# Shaping a minibinder against a putative pre-16S rRNA nuclease

The starting design is an 82-residue minibinder that lays helices 3 and 4 against a putative pre-16S rRNA nuclease from the Terrabacteria group.

Starting design: SEIEREYRELRKAFSKNPEAARKLDAIIEEQLKSPESAKIIEKFAKRARRVQRKSPEAFERFYNAVLRELEALRELVEAAAQ

Target: MNRVLGVDFGGKRIGLAVGEAEFGIFSPRPALAASGTLRVDAAAILAKAKEEEASMIVVGIPEFEADSRMSRVVGKLVDELRGLGASVETVDEAFTSVTAHQTMLEAGLKGSARRKAVDGNAACLILERWVAARG

Computed backbone of the complex, before any changes:
């Protein structure tokens, strides 16, 4: 079994998606509220991976536009996850949250409850990019 | 509707396993007919085409993966509606 957890760390909310890498079958999960402490957030993410039987965590990194504060924060989150023993890979997901948000607006989704689904869709796109890069 | 079209495509992939097809129908009936669900179901239908070139064991794993993730999506959509 080849289950993976996708993570979109947005600073205040942590978008999650889960699925089977073998088939590219992914779906969103409820978001987590970021605690303000990366070590605590990493532990919560790892706990979700274990609940979902995911053996790999894939984290989207907002990348390249410069040394952004968020890029450094995500890098530290990855370090914390690896320090807890998690298998972690990263994917460059510039504009993934924007794409997911635009898709939800086009589908007519509104309200804060539906924005939780938007966060999970960004994590789904992260997993889709990860699978596509592996060929 | 859009979701009905995408559901029919995914349902074709389940046609070789009547038990899995019945489980799919039960999950879809009430909860996954939203436009967001349609896009996810479309992706699953595209993946089903690739699985047809694989072994019977791969088909079984695929059915289980799809059903598991559709159930999770149903739960998410229900929570968001509240």
């Amino acid at each position: 079994m080849n289950r993976v957890l996708g993570v979109d760390f947005g600073g205040k909310r942590i978008g999650l998606a889960v699925g089977e890498a073998e088939f590219g079958i992914f779906s969103p999960r409820p978001a987590l509220a970021a605690s303000g402490t990366l070590r605590v957030d990493a532990a919560a993410i790892l706990a979700k991976a274990k609940e979902e039987e995911a053996s790999m965590i894939v984290v989207g990194i907002p990348e390249f536009e410069a040394d952004s504060r968020m890029s450094r924060v995500v890098g530290k989150l990855v370090d914390e996850l690896r320090g807890l023993g998690a298998s972690v890979e990263t994917v460059d997901e510039a504009f993934t949250s924007v794409t997911a948000h635009q898709t939800m607006l086009e589908a007519g989704l509104k309200g804060s409850a539906r924005r939780k689904a938007v966060d999970g869709n960004a994590a789904c796109l992260i997993l889709e990019r990860w699978v596509a890069a592996r060929g | 509707s859009e979701i009905e079209r995408e559901y029919r495509e995914l349902r074709k992939a389940f046609s070789k396993n009547p038990e899995a097809a019945r489980k799919l129908d039960a999950i879809i009936e009430e909860q996954l007919k939203s436009p967001e669900s349609a896009k996810i179901i479309e992706k699953f239908a595209k993946r089903a085409r690739r699985v047809q070139r694989k072994s019977p064991e791969a088909f079984e794993r695929f059915y289980n993966a799809v059903l598991r993730e559709l159930e999770a999506l149903r739960e998410l959509v229900e929570a968001a509606a509240q």

Binder F44, V51, F62 and V66 gather around the target's F23, I25 and F26. Nearby, binder E69 forms salt bridges with target R3 and R29, while binder I40, L73 and L76 rest on target P28. All structures and outcomes here are computed, not measured.

## Step 1

What happens with I to F at position 40, E to K at 69 and A to F at 80?

Computed binding falls sharply, and no reliable pose emerges. Lysine at 69 would face target R3 and R29 with a like charge, a plausible cause, though the two phenylalanines may contribute.

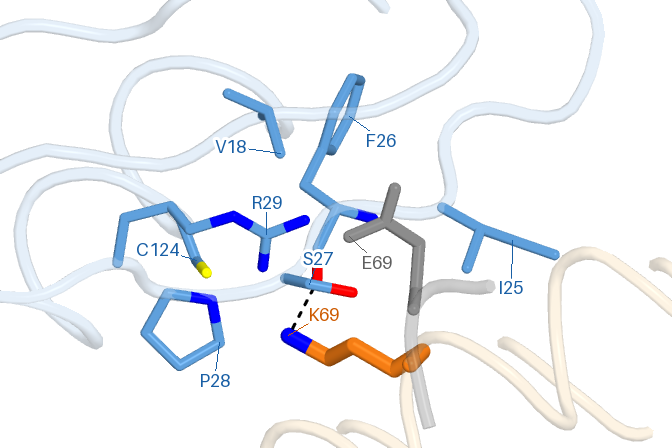
E to K at position 69 near target I25, S27 and R29, with the old side chain gray, the new one orange and target residues blue. The close-ups each come from a single predicted structure, whose polar contacts are dashed; the text counts only contacts that most of the models share.

## Step 2

How about E to L at position 36, I to E at 40 and R to A at 47?

The variant scores far below the start and cannot be placed with confidence. Alanine cannot make arginine's hydrogen bonds to the target backbone at F23 and G24, and binder E40 would bring charge against nonpolar target P28.

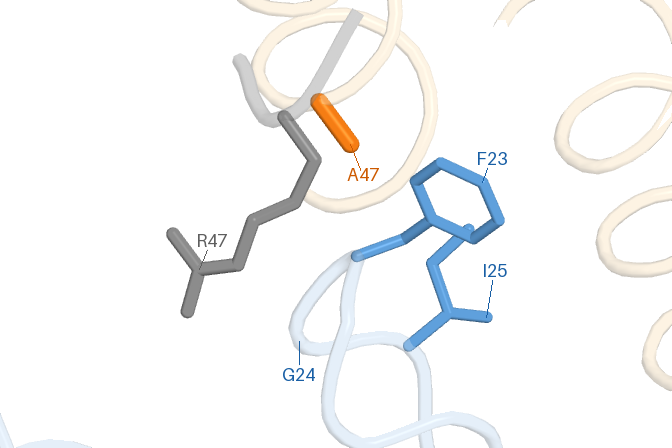
R to A at position 47, beside target F23, G24 and I25.

## Step 3

What follows from S to T at position 34 and L to Y at 76?

Computed binding goes up, and both swaps enter the running best. On helix 4, tyrosine keeps leucine's contacts with target P28 and P30 and adds R29. The broad ring is the likelier contributor, since loop position 34 makes no lasting contact.

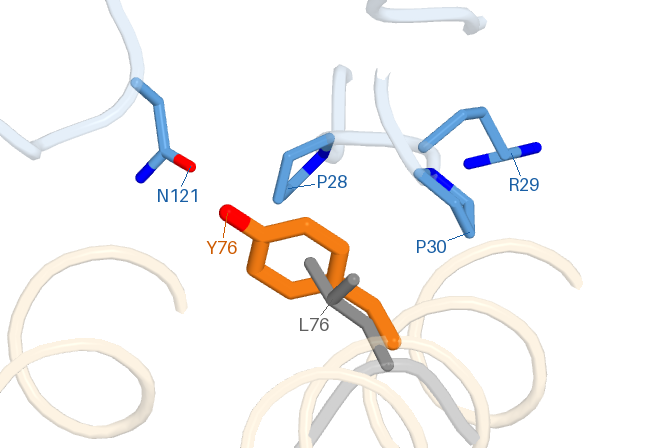
L to Y at position 76, beside target P28, R29 and P30.

## Step 4

Where do E to S at position 6, E to I at 36 and N to D at 64 lead?

They bring a predicted gain and are all kept. On helix 3, E36 only grazes target P28 and N121 by now, and isoleucine only grazes target A117. Positions 6 and 64 have no steady partners, so the contacts leave this gain unexplained.

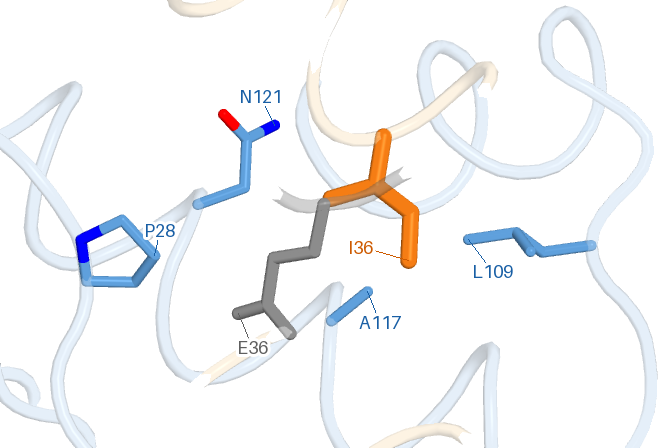
E to I at position 36, near target P28, A117 and N121.

## Step 5

What of I to P at position 36, K to Y at 39 and R to Q at 61?

This set scores below the running best. Tyrosine keeps target T103 and adds L125, but glutamine gives up the salt bridge to target E22. Proline makes no steady contact and may disturb the start of helix 3.

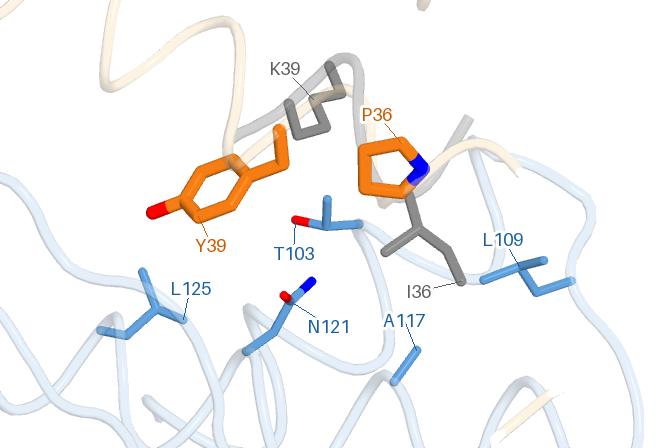
K to Y at position 39 and I to P at 36, near target T103, A117 and L125.

## Step 6

How do Y to I at position 7, R to K at 50 and Y to F at 76 fare?

They are predicted to improve binding, and all join the running best. Without its hydroxyl, residue 76 loses a hydrogen bond to the target's K116 backbone, but keeps P28 through P30 and adds A117. Binder A79 gains a backbone hydrogen bond with target K116, and binder A80 settles against that lysine. Positions 7 and 50 lack steady contacts, so a closer fit of helix 4 may be the reason.

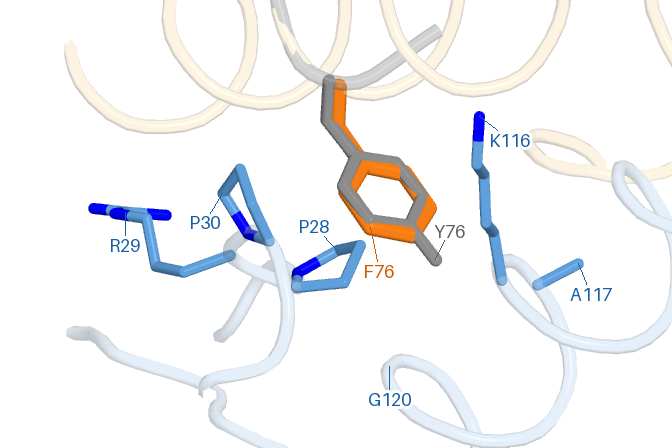
Y to F at position 76, among target P28, P30, K116 and A117.

## Step 7

What comes of I to F at position 36, F to M at 62 and A to M at 65?

A large predicted loss results. Binder F36 reaches target P28, M104 and N121 while leaving L109, but both methionines lose target I25, and M62 merely brushes target F23. Uncovering that hydrophobic patch probably outweighs the new contacts.

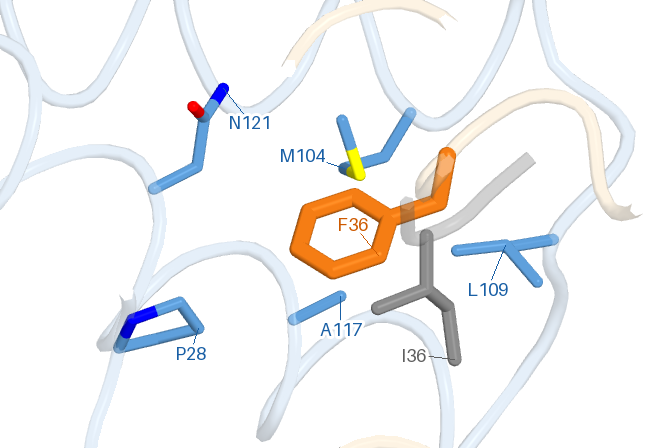
I to F at position 36, among target P28, M104, L109 and A117.

## Step 8

Do I to T at position 40, R to K at 47 and E to D at 69 matter?

Computed binding drops steeply. The shorter aspartate holds target R3 but loses R29, lysine lacks arginine's bonds to target G24 and E128, and threonine leaves target P28. Every charge is preserved, which suggests that reach and shape count.

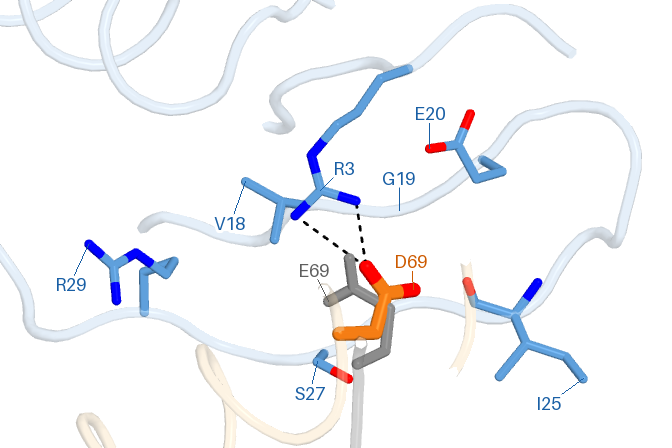
E to D at position 69, near target R3, S27 and R29.

## Step 9

What about K to L at position 39 with A to Y at 80?

The pair is predicted to impair binding. Tyrosine extends from target K116 to A113 and A117, but binder F76 loses A117, perhaps displaced by the new ring. Leucine also drops lysine's contact with target T103.

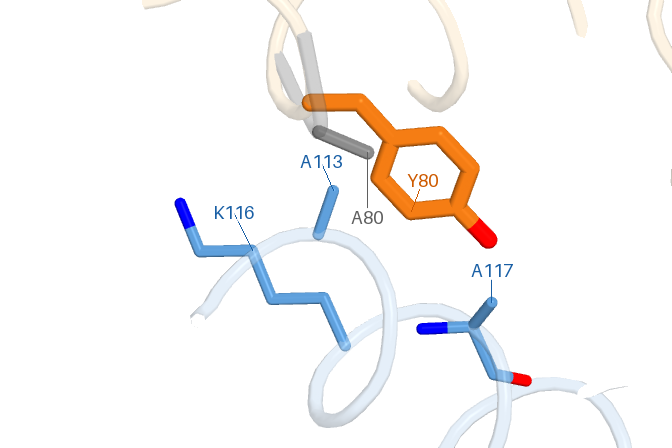
A to Y at position 80, beside target A113, K116 and A117.

## Step 10

Which way do V to A at position 51 and F to I at 76 move things?

Computed binding goes far down. Alanine still meets target F23, while isoleucine keeps target P28 through P30 but misses A117. Binder A79 and A80 also release target K116, suggesting that the ring helps seat this end of helix 4.

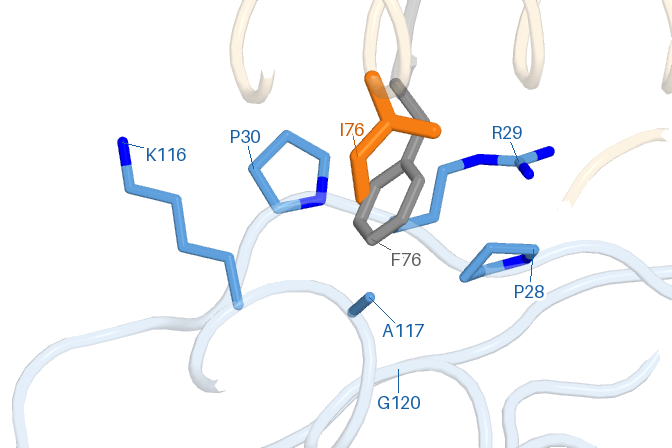
F to I at position 76, near target P28, P30, K116 and A117.

## Step 11

How does the design respond to K to R at position 39 and E to W at 69?

It scores far below the running best, and its placement is uncertain. Arginine keeps the charge of the lysine that lies on target T103. Tryptophan is the stronger suspect, being bulky and unable to form salt bridges with target R3 and R29.

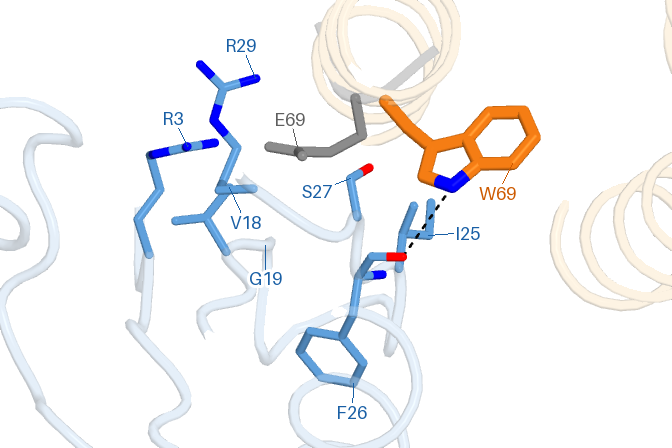
E to W at position 69, near target R3, S27 and R29.

## Step 12

What is the effect of R to Q at position 47, R to L at 68 and A to L at 79?

Computed binding is about level, and the running best stays. Glutamine still lies on target I25 and bonds to the backbone, at F23 instead of G24, while binder L79 retains the backbone bond with target K116. The arginines' salt bridges to target E128 and E53 disappear, possibly offset by removing binder R68's repulsion with target R3.

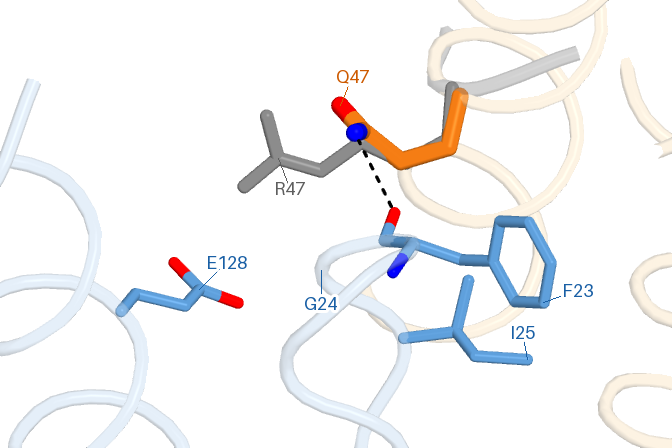
R to Q at position 47, beside target F23, G24, I25 and E128.

## Step 13

And A to G at position 58, R to S at 61 and F to R at 62?

The predicted loss is large, with no trustworthy pose. Serine cannot keep the salt bridge to target E22, arginine would put charge on target F23 and I25, and glycine may loosen helix 4.

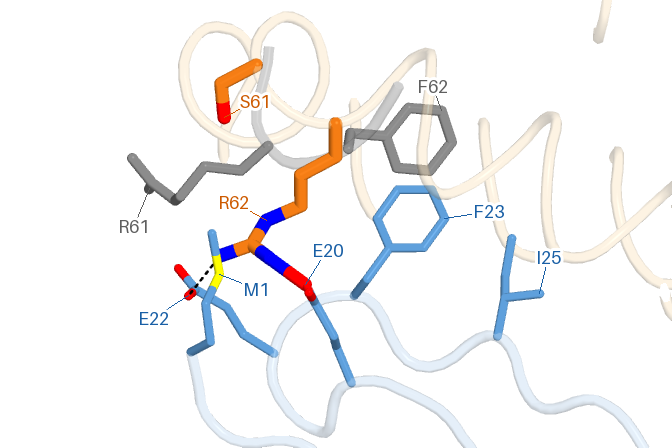
F to R at position 62 and R to S at 61, near target E22, F23 and I25.

## Step 14

What do P to I at position 35, I to L at 36 and R to W at 68 bring?

They are predicted to impair binding greatly. Residue 35 keeps target A107 and L109, but leucine loses target A117. Tryptophan forfeits the bridge to target E53 and only skims R3 and R29. Step 12 tolerates losing that bridge, so these contacts explain the drop only partly.

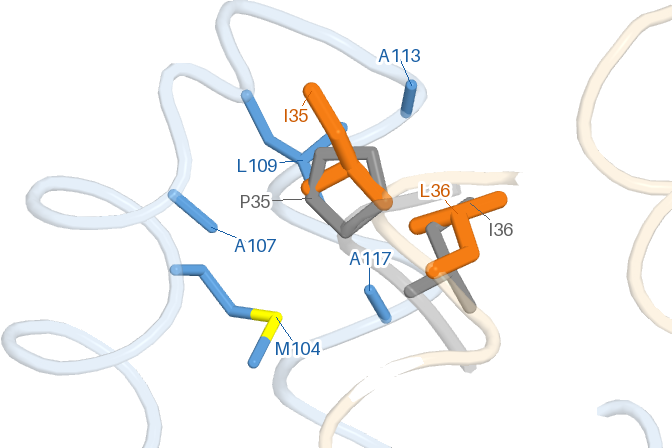
I to L at position 36 and P to I at 35, near target A107, L109 and A117.

## Step 15

How do V to F at position 51, E to D at 69 and A to R at 79 compare?

They score far below the running best, leaving the pose unresolved. Aspartate may again fall short of target R29, though phenylalanine could crowd target F23 and arginine could repel target K116.

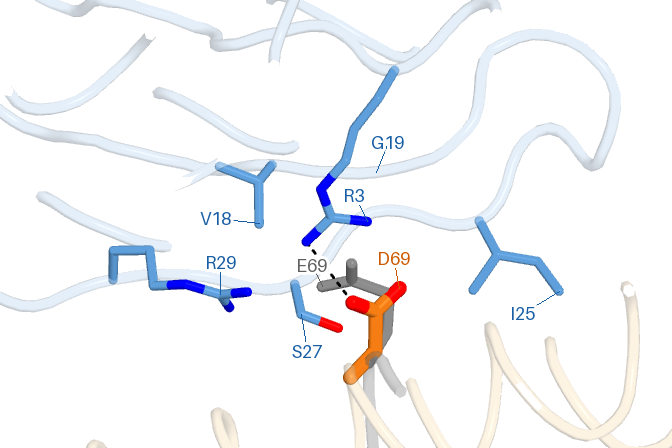
E to D at position 69, beside target R3, I25, S27 and R29.

## Step 16

What happens with I to V at position 36, A to Q at 65 and E to K at 69?

Computed binding plunges, and no dependable pose is found. As in step 1, lysine would confront the target's arginines. Glutamine may also fit poorly where alanine sits against target E20 and I25.

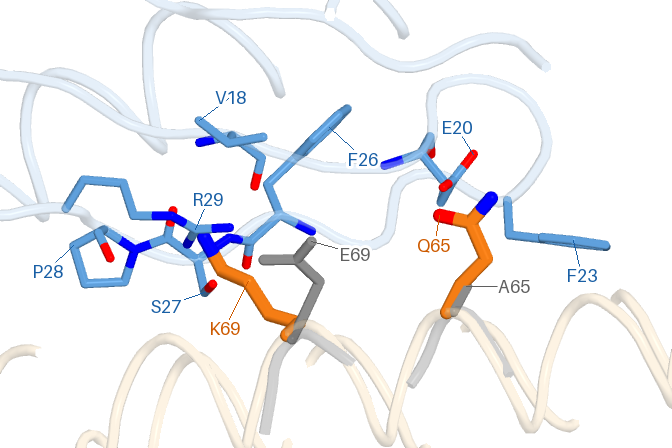
E to K at position 69 and A to Q at 65, overlaid on the earlier design's pose near target E20, S27 and R29.

## What this target wants

The overall best comes from step 6 and scores far above the start in predicted binding. It carries S6, I7, T34, I36, K50, D64 and F76.

Final design: SEIERSIRELRKAFSKNPEAARKLDAIIEEQLKTPISAKIIEKFAKRARKVQRKSPEAFERFYDAVLRELEALREFVEAAAQ

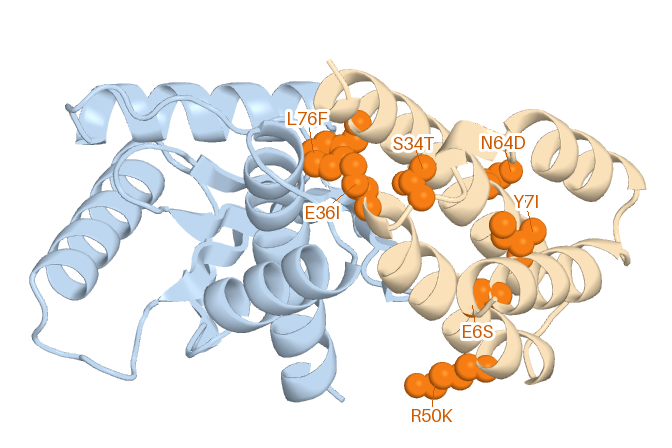
The final complex, with the target pale blue, the binder pale orange and side chains that differ from the start as orange spheres.

The predictions favor glutamate at binder position 69, long enough to bridge target R3 and R29 and hydrogen bond to S27. At 76 they favor an aromatic ring, phenylalanine in the best design, spanning target P28 through P30 and A117.

They also favor nonpolar cover for target F23 and I25 from binder F44, V51, F62, A65 and V66, with binder I40 and L73 on target P28 and binder I36 on target L109 and A117. Position 47 appears to suit arginine or glutamine, each able to bond to the target backbone.

The changes to avoid are replacing binder E69, removing the rings at 62 or 76, and adding bulk that costs existing contacts. Because the swaps come in groups, each single-position preference remains an inference.